# Nanobody swaps against a putative HAD-hydrolase

The target is a putative HAD-hydrolase from Euryarchaeota.

Target sequence, possibly a single domain: MDRNVGQIPCKAVLFDMDNTLFDLVHAKTMACRRVTATLGAGDPGELFSYFLRRQGEFDDPENIRDFMQDHTCYERERFVKCVSIYREEQTRNLTLYPGVEQTLASLTSSGFCLGIVTDAHTEDAYLRLGATGLSRYFDHVVTHEMTGAHKPSSLPFLLALVRLNATARETLLVGDSPRRDIAPAGILGMCTVYARYGDRFSQPKSDGGADHAIDSFPELLEILEPNGRKKRGTWQSTLGSHKATGGGGSS

Starting nanobody, numbered sequentially along the chain: EVQLVESGGGLVQAGGSLRLSCAASGFISDKDLIGWYRQAPGKQRVVVASILGESGTGYPDSVKGRFTISRDNAKNTVYLQMNSLKPEDTAVYYCAKVEETGYYADYHWGQGTQVTVSS

The predicted pose of the binder on its target:
């Protein structure tokens, strides 16, 4: 195929939530510090390691019960208090990556439809988006609870595309996980952006197998054309595409 | 507004099979996400299978490989085939359509069908 065919205009952007928009690992670390200080037992790193023990239990507060039992300080009323402290500190320490809100506002004002695809449970997703002030930027949120499927299953992404009324070819996916976000989105035909700044657990400097890699969230604006329009000098256009910017449009 | 009616529940011995049906009163689009959920006594309602379009399916690990969701568009019906049933599968099973409106997820539920797996 000739490199001179046009591009289908991007109209939608899908985001992973945790460690793409805000630093959940940092928030959990701070919460663990507060809990161990309250208990006077163990250290924060030890408690954090309990959340890493089993797949799918990263957010399970029962990890605190197990920790308390292993330190012979478990008591039901203390446990309930520690879970409350943990949740409050985690929420308080959710810190947006630099430029996230301003970038999302710019994408919204440019006419992009924005969505979330997350393995978080619905309650946690709404809580975190609410606590960080991001709820108003997203048209749809797809959570683990809705589909029963975790990434890298394609089902959460397919549901998000349906809800945004967009095809994969019209959609860009931003995420911090090569395995959970980049690979499935790429297989579906989305344009992929690796949020390298959010991937604390993979190889540094990698492109994550993505079409693009960014080291800060605002770099996303350099990748996207406003309102999905495309500009080509003498090189036009994707065959069969519609849009004001397609073969017939100007801008 | 589409109404959903579950059927096919009953008593079955461990290791057995059941097929649940979710009949819709109207058209089910290929864009509709339909799921099977279950609620054991004293527990939350949890998803056990979901389907989007002809082949987009999802299952939690607890039932993967044992349960299969499918749809018959001519009958406006979604099925749940449950094999190798265990006593812990005992629950009321609900069919639900995930609503396509708004930011917050909402569900349109059926009335449920009881499945009891004896040991």
């Amino acid at each position: 195929m000739d490199r001179n065919v046009g591009q289908i205009p991007c109209k939608a952007v899908l985001f992973d939530m945790d460690n793409t928009l805000f630093d959940l690992v940092h928030a959990k670390t701070m919460a663990c510090r507060r809990v161990t200080a309250t208990l006077g037992a163990g250290d924060p790193g030890e408690l954090f390691s309990y959340f890493l023990r089993r797949q799918g239990e990263f957010d399970d507060p029962e990890n605190i019960r197990d920790f308390m039992q292993d330190h012979t300080c478990y008591e039901r009323e203390r446990f309930v208090k520690c879970v409350s402290i943990y949740r409050e500190e985690q929420t308080r320490n959710l810190t947006l990556y630099p430029g996230v809100e301003q970038t999302l506002a710019s994408l919204t004002s440019s006419g992009f439809c924005l969505g979330i695809v997350t393995d978080a449970h619905t309650e946690d997703a709404y809580l975190r988006l609410g606590a960080t002030g991001l709820s108003r930027y997203f048209d749809h949120v797809v959570t683990h609870e809705m589909t029963g499927a975790h990434k890298p299953s394609s089902l959460p992404f397919l549901l998000a595309l349906v809800r945004l009324n967009a095809t994969a070819r019209e959609t860009l996916l931003v995420g911090d996980s090569p395995r959970r976000d980049i690979a499935p989105a790429g297989i579906l035909g989305m344009c992929t952006v690796y949020a390298r700044y959010g991937d604390r657990f993979s190889q540094p400097k990698s492109d994550g197998g993505a079409d693009h890699a960014i080291d800060s969230f605002p770099e996303l604006l350099e990748i996207l054309e406003p309102n999905g329009r495309k500009k080509r000098g003498t090189w036009q256009s994707t065959l069969g595409s519609h849009k004001a910017t397609g073969g017939g449009g100007s801008s | 507004e589409v109404q959903l009616v579950e059927s096919g529940g009953g008593l079955v011995q461990a290791g057995g099979s059941l097929r649940l049906s979710c009949a819709a009163s109207g058209f089910i689009s290929d864009k509709d996400l339909i799921g099977w959920y279950r609620q054991a006594p004293g527990k939350q309602r949890v998803v056990v299978a979901s389907i989007l379009g002809e082949s987009g399916t999802g299952y939690p690990d607890s039932v993967k490989g044992r349960f299969t969701i499918s749809r018959d568009n001519a009958k406006n019906t979604v099925y749940l085939q449950m094999n190798s049933l265990k006593p812990e599968d005992t629950a009321v099973y609900y069919c639900a359509k995930v609503e396509e409106t708004g930011y917050y997820a909402d569900y349109h539920w059926g009335q449920g069908t009881q499945v009891t797996v004896s040991s």

All structures and binding effects here are computed predictions that experiments would still have to confirm.

1. The nanobody swaps K31D and A105P leave predicted affinity about level, so the starting design remains the reference, the best design so far. In CDR1, D31 keeps the contact with target V162 and adds a backbone hydrogen bond to target R163. In CDR3, P105 still lies against target M146 but loses alanine's backbone hydrogen bond to target Y126. The gain and loss may offset each other.

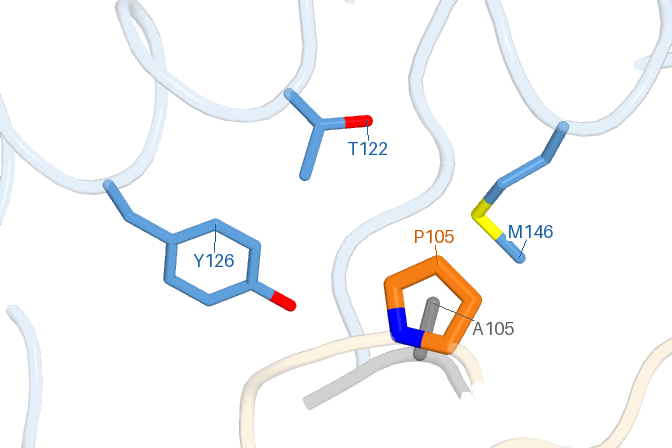
A105P beside target T122, Y126 and M146, with the old side chain gray, the new one orange and target residues blue. These views use one predicted model apiece and draw its polar contacts as dashes; a bond that most other predictions lack is treated as absent in the text.

2. With L33N, G56R, A105W and Y107V, the mutant ranks far worse and is dropped. The model cannot place it reliably, so only the old contacts offer clues. Binder L33 rests against target M146 and L159, and binder A105 also meets M146, while G56 and Y107 only graze the target. A polar residue at 33 or a bulky one at 105 may disrupt this hydrophobic patch, but neither is tested alone.

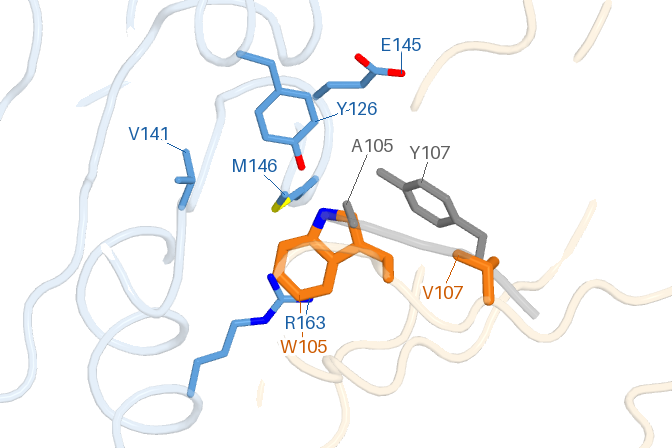
A105W and Y107V laid onto the reference pose, near target Y126, E145 and M146.

3. L52I, in CDR2, sharply decreases predicted affinity, and leucine stays. Binder L52 nestles among target L155, L158 and L159, on one helix, whereas the mutant has no dependable binding orientation. Isoleucine is similarly hydrophobic but branches closer to the backbone, which suggests that this patch selects for shape.

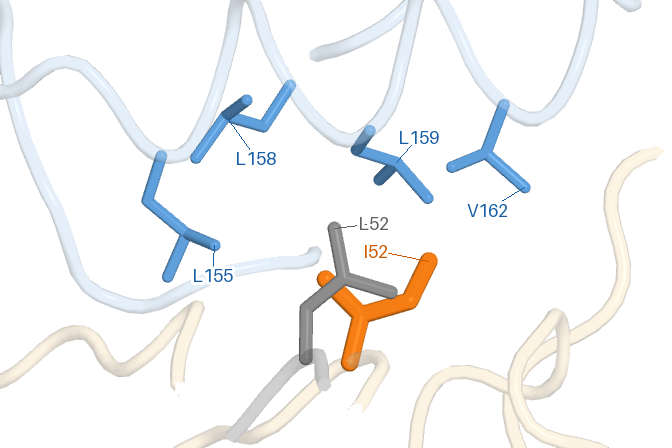
L52I with target L155, L158, L159 and V162.

4. G56N and Y104F together rank far better, making this mutant the reference. In CDR2, glycine only brushes target L155, while asparagine reaches target L158. In CDR3, tyrosine contacts target Y126, and phenylalanine extends that packing to target T122, A125 and V141, perhaps because the ring settles more easily without its hydroxyl. Hydrogen bonds appear from binder Y37 to the target M146 backbone and from binder E100 to target H140, although binder Y103 and A105 lose their contacts with Y126. The gain cannot be divided between the swaps.

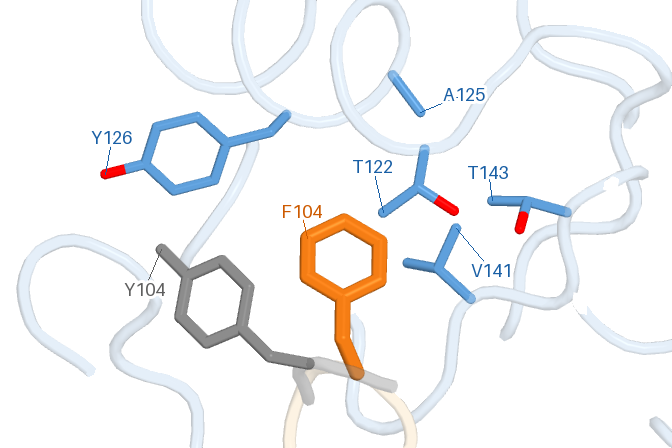
Y104F among target T122, A125, Y126, V141 and T143.

5. T57A, Y59R, E100I and Y103D make the nanobody far less likely to bind, by the model, and none is kept. In the reference, binder E100 hydrogen-bonds to target H140 and binder Y103 leans on target S135 and V141, while T57 and Y59 are peripheral. The mutant shifts to another surface, where I100 meets target V25, K28 and F58, and D103 forms a salt bridge with target R128 but sits near the target's like-charged D59 and D124. Losing the CDR3 contacts may undermine the original site.

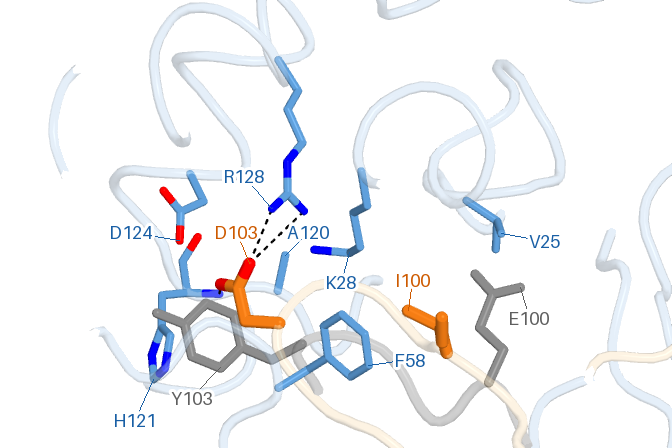
Y103D and E100I, with the old binder laid onto the new pose, near target V25, K28, F58, H121 and R128.

6. Predicted affinity decreases steeply with N56F, so asparagine is retained. Both side chains touch target L158, but the mutant loses the hydrogen bond from binder Y37 to target M146 and the contact of binder F104 with target V141. Although a ring suits leucine chemically, its bulk may nudge the rest of the nanobody out of position.

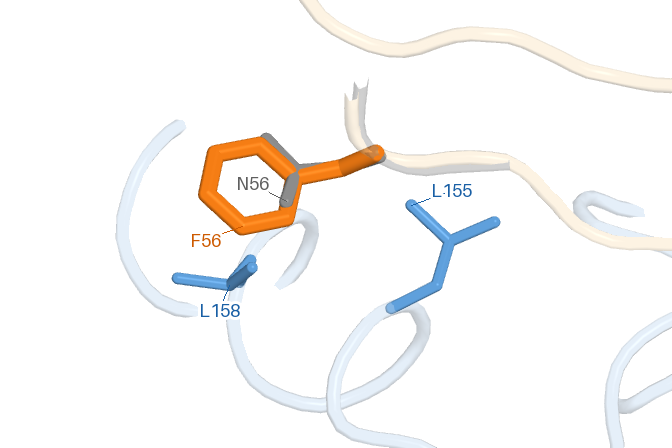
N56F next to target L155 and L158.

7. The mutant carrying L52F, N56V, Y103W and A105V ranks far worse, leaving the reference in place. Each swap alters a contact: binder 52 and 56 meet the target's leucine-rich helix, 103 meets target S135 and V141, and 105 meets target M146. Larger side chains at 52, 103 and 105 may crowd the interface, but the modelled complex is too uncertain to show this.

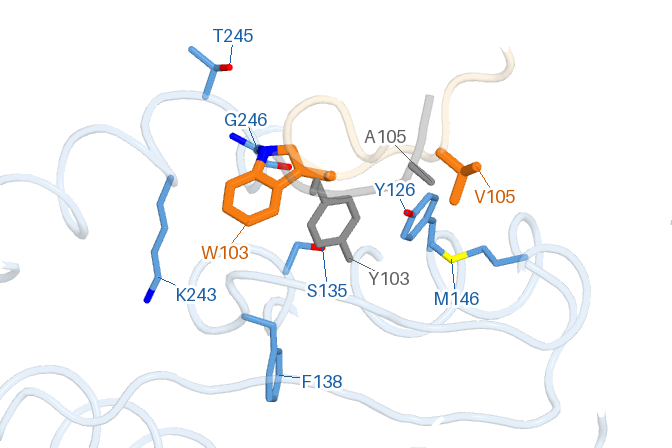
Y103W and A105V with target Y126, S135, F138 and M146.

8. G58D and Y59H cause a large decrease in predicted affinity and are discarded. The original CDR2 residues only skim the target, mainly around T147, G148 and A149, and the mutant cannot be placed with confidence. Those light contacts do not explain so large a loss; the swaps might disturb the nanobody's own local structure.

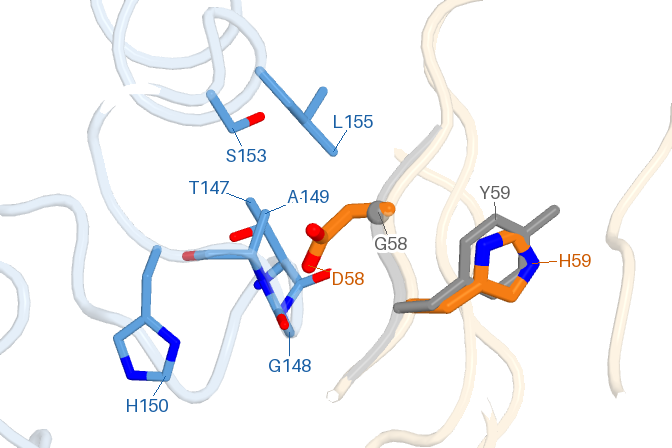
G58D and Y59H laid onto the reference pose, beside target T147, G148, A149 and L155.

9. E100T increases predicted affinity and joins the reference. The glutamate's hydrogen bond to target H140 gives way to one from the threonine backbone to target R163, and binder G102 gains backbone hydrogen bonds to both target residues. The shorter side chain plausibly lets the CDR3 main chain settle closer to the target.

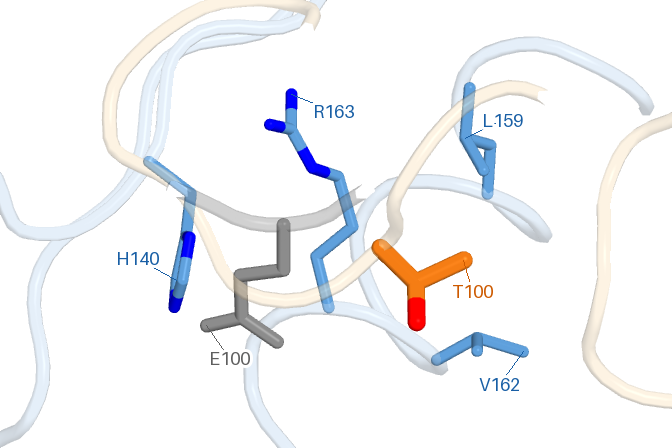
E100T with target H140, L159, V162 and R163.

10. G102D with F104Y is much less likely to bind, by the model, and the reference stands. Binder D102 loses glycine's backbone hydrogen bonds to target H140 and R163, and binder Y103 loses its bonds to the backbone of target S135 and V141. At 104, where the reference now packs only against target Y126, either ring makes that contact. Aspartate may distort the loop or be repelled by nearby target D139, though the restored hydroxyl could also contribute.

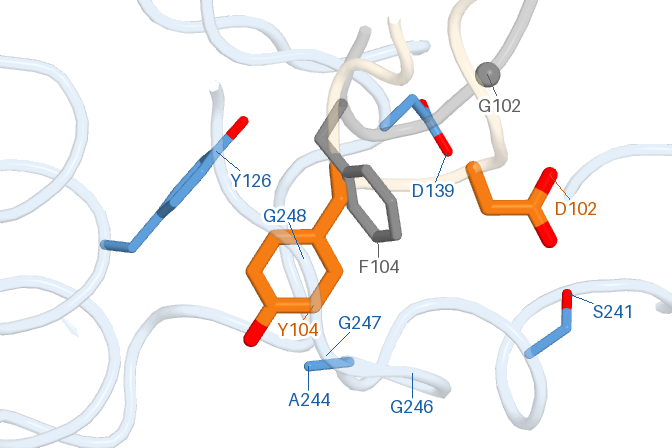
F104Y and G102D with target residues including Y126 and D139.

11. Combining T101V, Y103Q, A105K and Y107V ranks far worse, so all are set aside. Binder V101 picks up target Y126, but Q103, K105 and V107 find no lasting partner. Gone are the tyrosine's contacts with target S135, F138 and V141, the packing of binder A105 and L33 against target M146, and the backbone bonds of binder G102. Flexible polar side chains probably suit these largely nonpolar spots poorly.

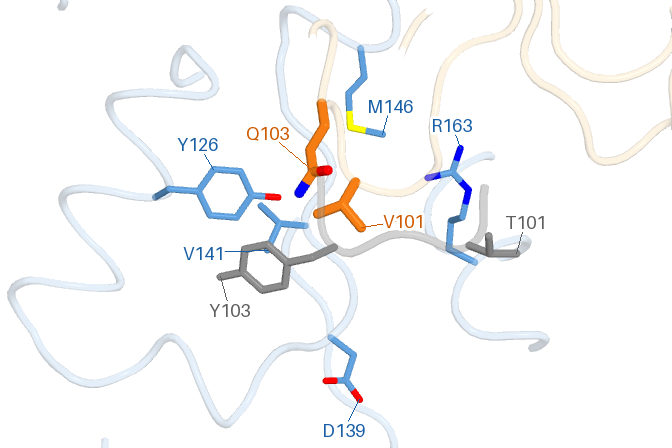
Y103Q and T101V, with the old binder laid onto the new pose, near target Y126, D139, V141 and M146.

12. T101S makes no appreciable difference to predicted affinity, and the reference keeps threonine. Either residue has only a glancing contact with target H140, so the methyl group appears to contribute little.

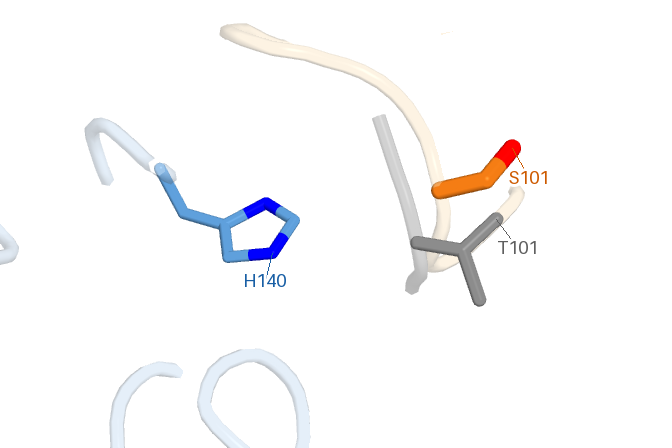
T101S beside target H140.

13. A105P, now on its own, ranks worse and is not adopted. Proline keeps the contact with target M146 and adds target Y126, but binder Y103 loses its hydrogen bonds to the backbone of target S135 and V141. In this version of the loop, proline's rigidity may cost more in backbone alignment than it returns in packing.

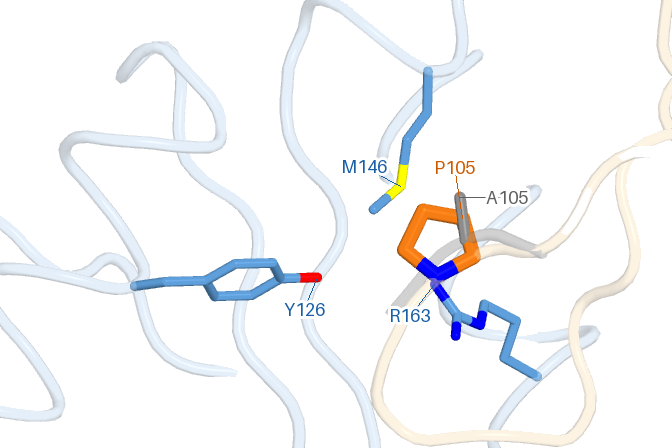
A105P with target Y126, M146 and R163.

14. With K31R, G102P, F104G and A105P, predicted affinity increases, and the mutant becomes the reference. Binder R31 keeps lysine's contact with target V162 and adds hydrogen bonds to target V162, R163 and N165, despite R163's like charge. Binder P102 trades glycine's backbone bonds for packing against target F138. G104 nearly lets go of target Y126, while P105 moves from target M146 to T122 and Y126. Binder V98 now covers M146 and binder E99 forms a salt bridge with R163, although binder Y103 loses its hydrogen bonds and its F138 contact. Glycine at 104 may give the neighbouring proline the freedom it needs, but the gain belongs to the whole set.

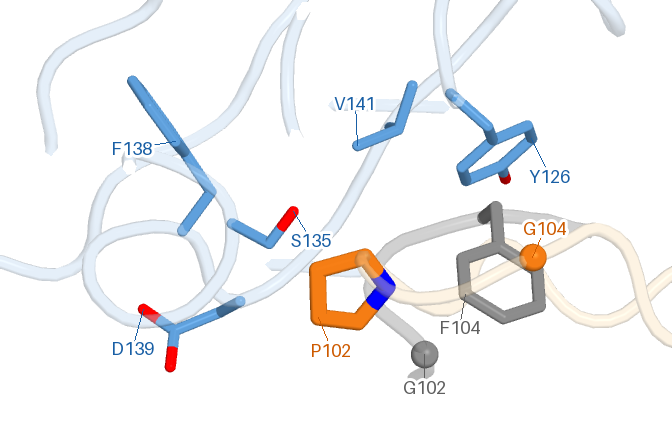
F104G and G102P, with the old binder laid onto the new pose, near target Y126, S135, F138 and V141.

15. By the model, S50H is far less likely to bind, so serine stays. This CDR2 serine sits against target T147 and hydrogen-bonds to its backbone. The mutant yields no trustworthy complex, probably because a histidine ring cannot fit into so close a contact.

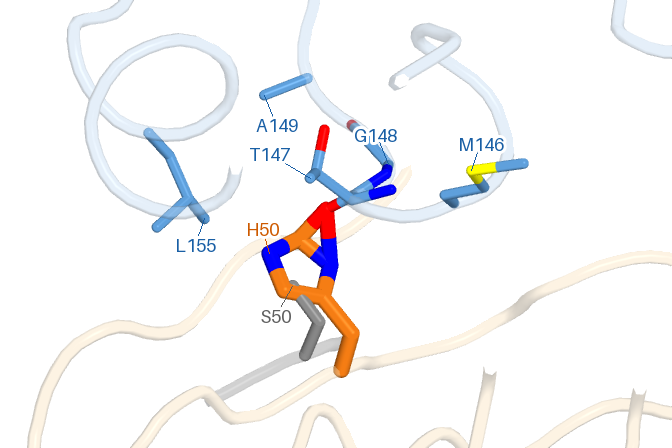
S50H near target M146, T147, G148 and A149.

16. N56D ranks about the same as the reference, which is kept. Aspartate touches target L158 just as asparagine does. Set beside N56F, this suggests that size matters more than a negative charge at this position.

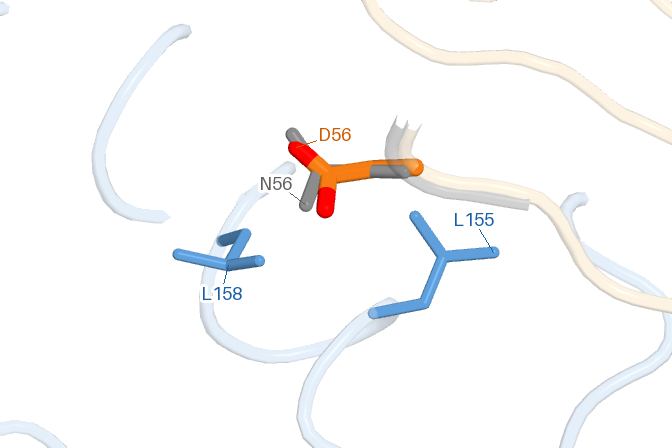
N56D beside target L155 and L158.

The best design overall is mutant 14, which ranks far better than the start and has a confidently predicted interface. It carries K31R, G56N, E100T, G102P, Y104G and A105P.

Final nanobody: EVQLVESGGGLVQAGGSLRLSCAASGFISDRDLIGWYRQAPGKQRVVVASILGESNTGYPDSVKGRFTISRDNAKNTVYLQMNSLKPEDTAVYYCAKVETTPYGPDYHWGQGTQVTVSS

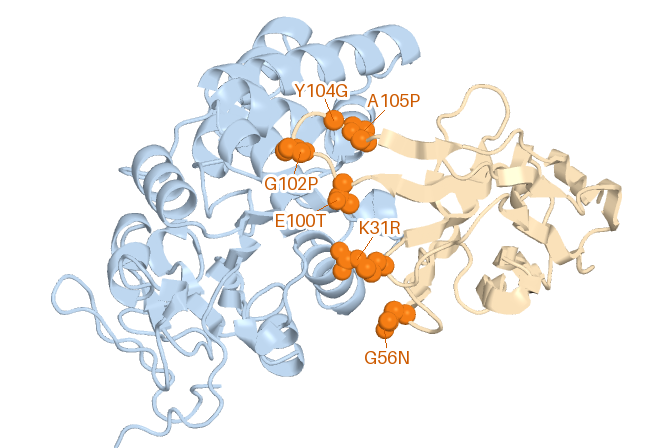
The final complex, with the target pale blue, the binder pale orange and side chains that differ from the start as orange spheres.

The predictions favor a closely fitted hydrophobic centre. Binder L52 lies against target L155, L158 and L159, and even isoleucine is a poor substitute. Binder L33 and V98 cover target M146, with framework V47 alongside at target E145, T147 and G148. A small hydrogen-bonding serine at binder 50 and framework Y37 hold the target backbone at T147 and M146, respectively. At binder 56, a compact asparagine or aspartate is preferred to phenylalanine.

Around that centre, the best-ranked arrangement has binder R31 bonding to target V162, R163 and N165, and binder E99 pairing with R163. Threonine is favored over glutamate at binder 100, where it ends up bonded to target H140 and the V141 backbone. Further along CDR3, ring-shaped side chains supply the packing: P102 at target F138, Y103 at target S135, and P105 at target T122 and Y126. Binder residues 102 to 105 are best treated as a unit, since proline at 105 ranks worse alone yet belongs to the best combination.

The predictions argue against bulk at binder 50 or 56, altered branching at 52, and breaking CDR3 backbone bonds without new contacts to replace them. Less certainly, because these swaps come only in groups, they disfavor polar replacements at 33, 103 and 105, aspartate at 102, and changes at 58 and 59.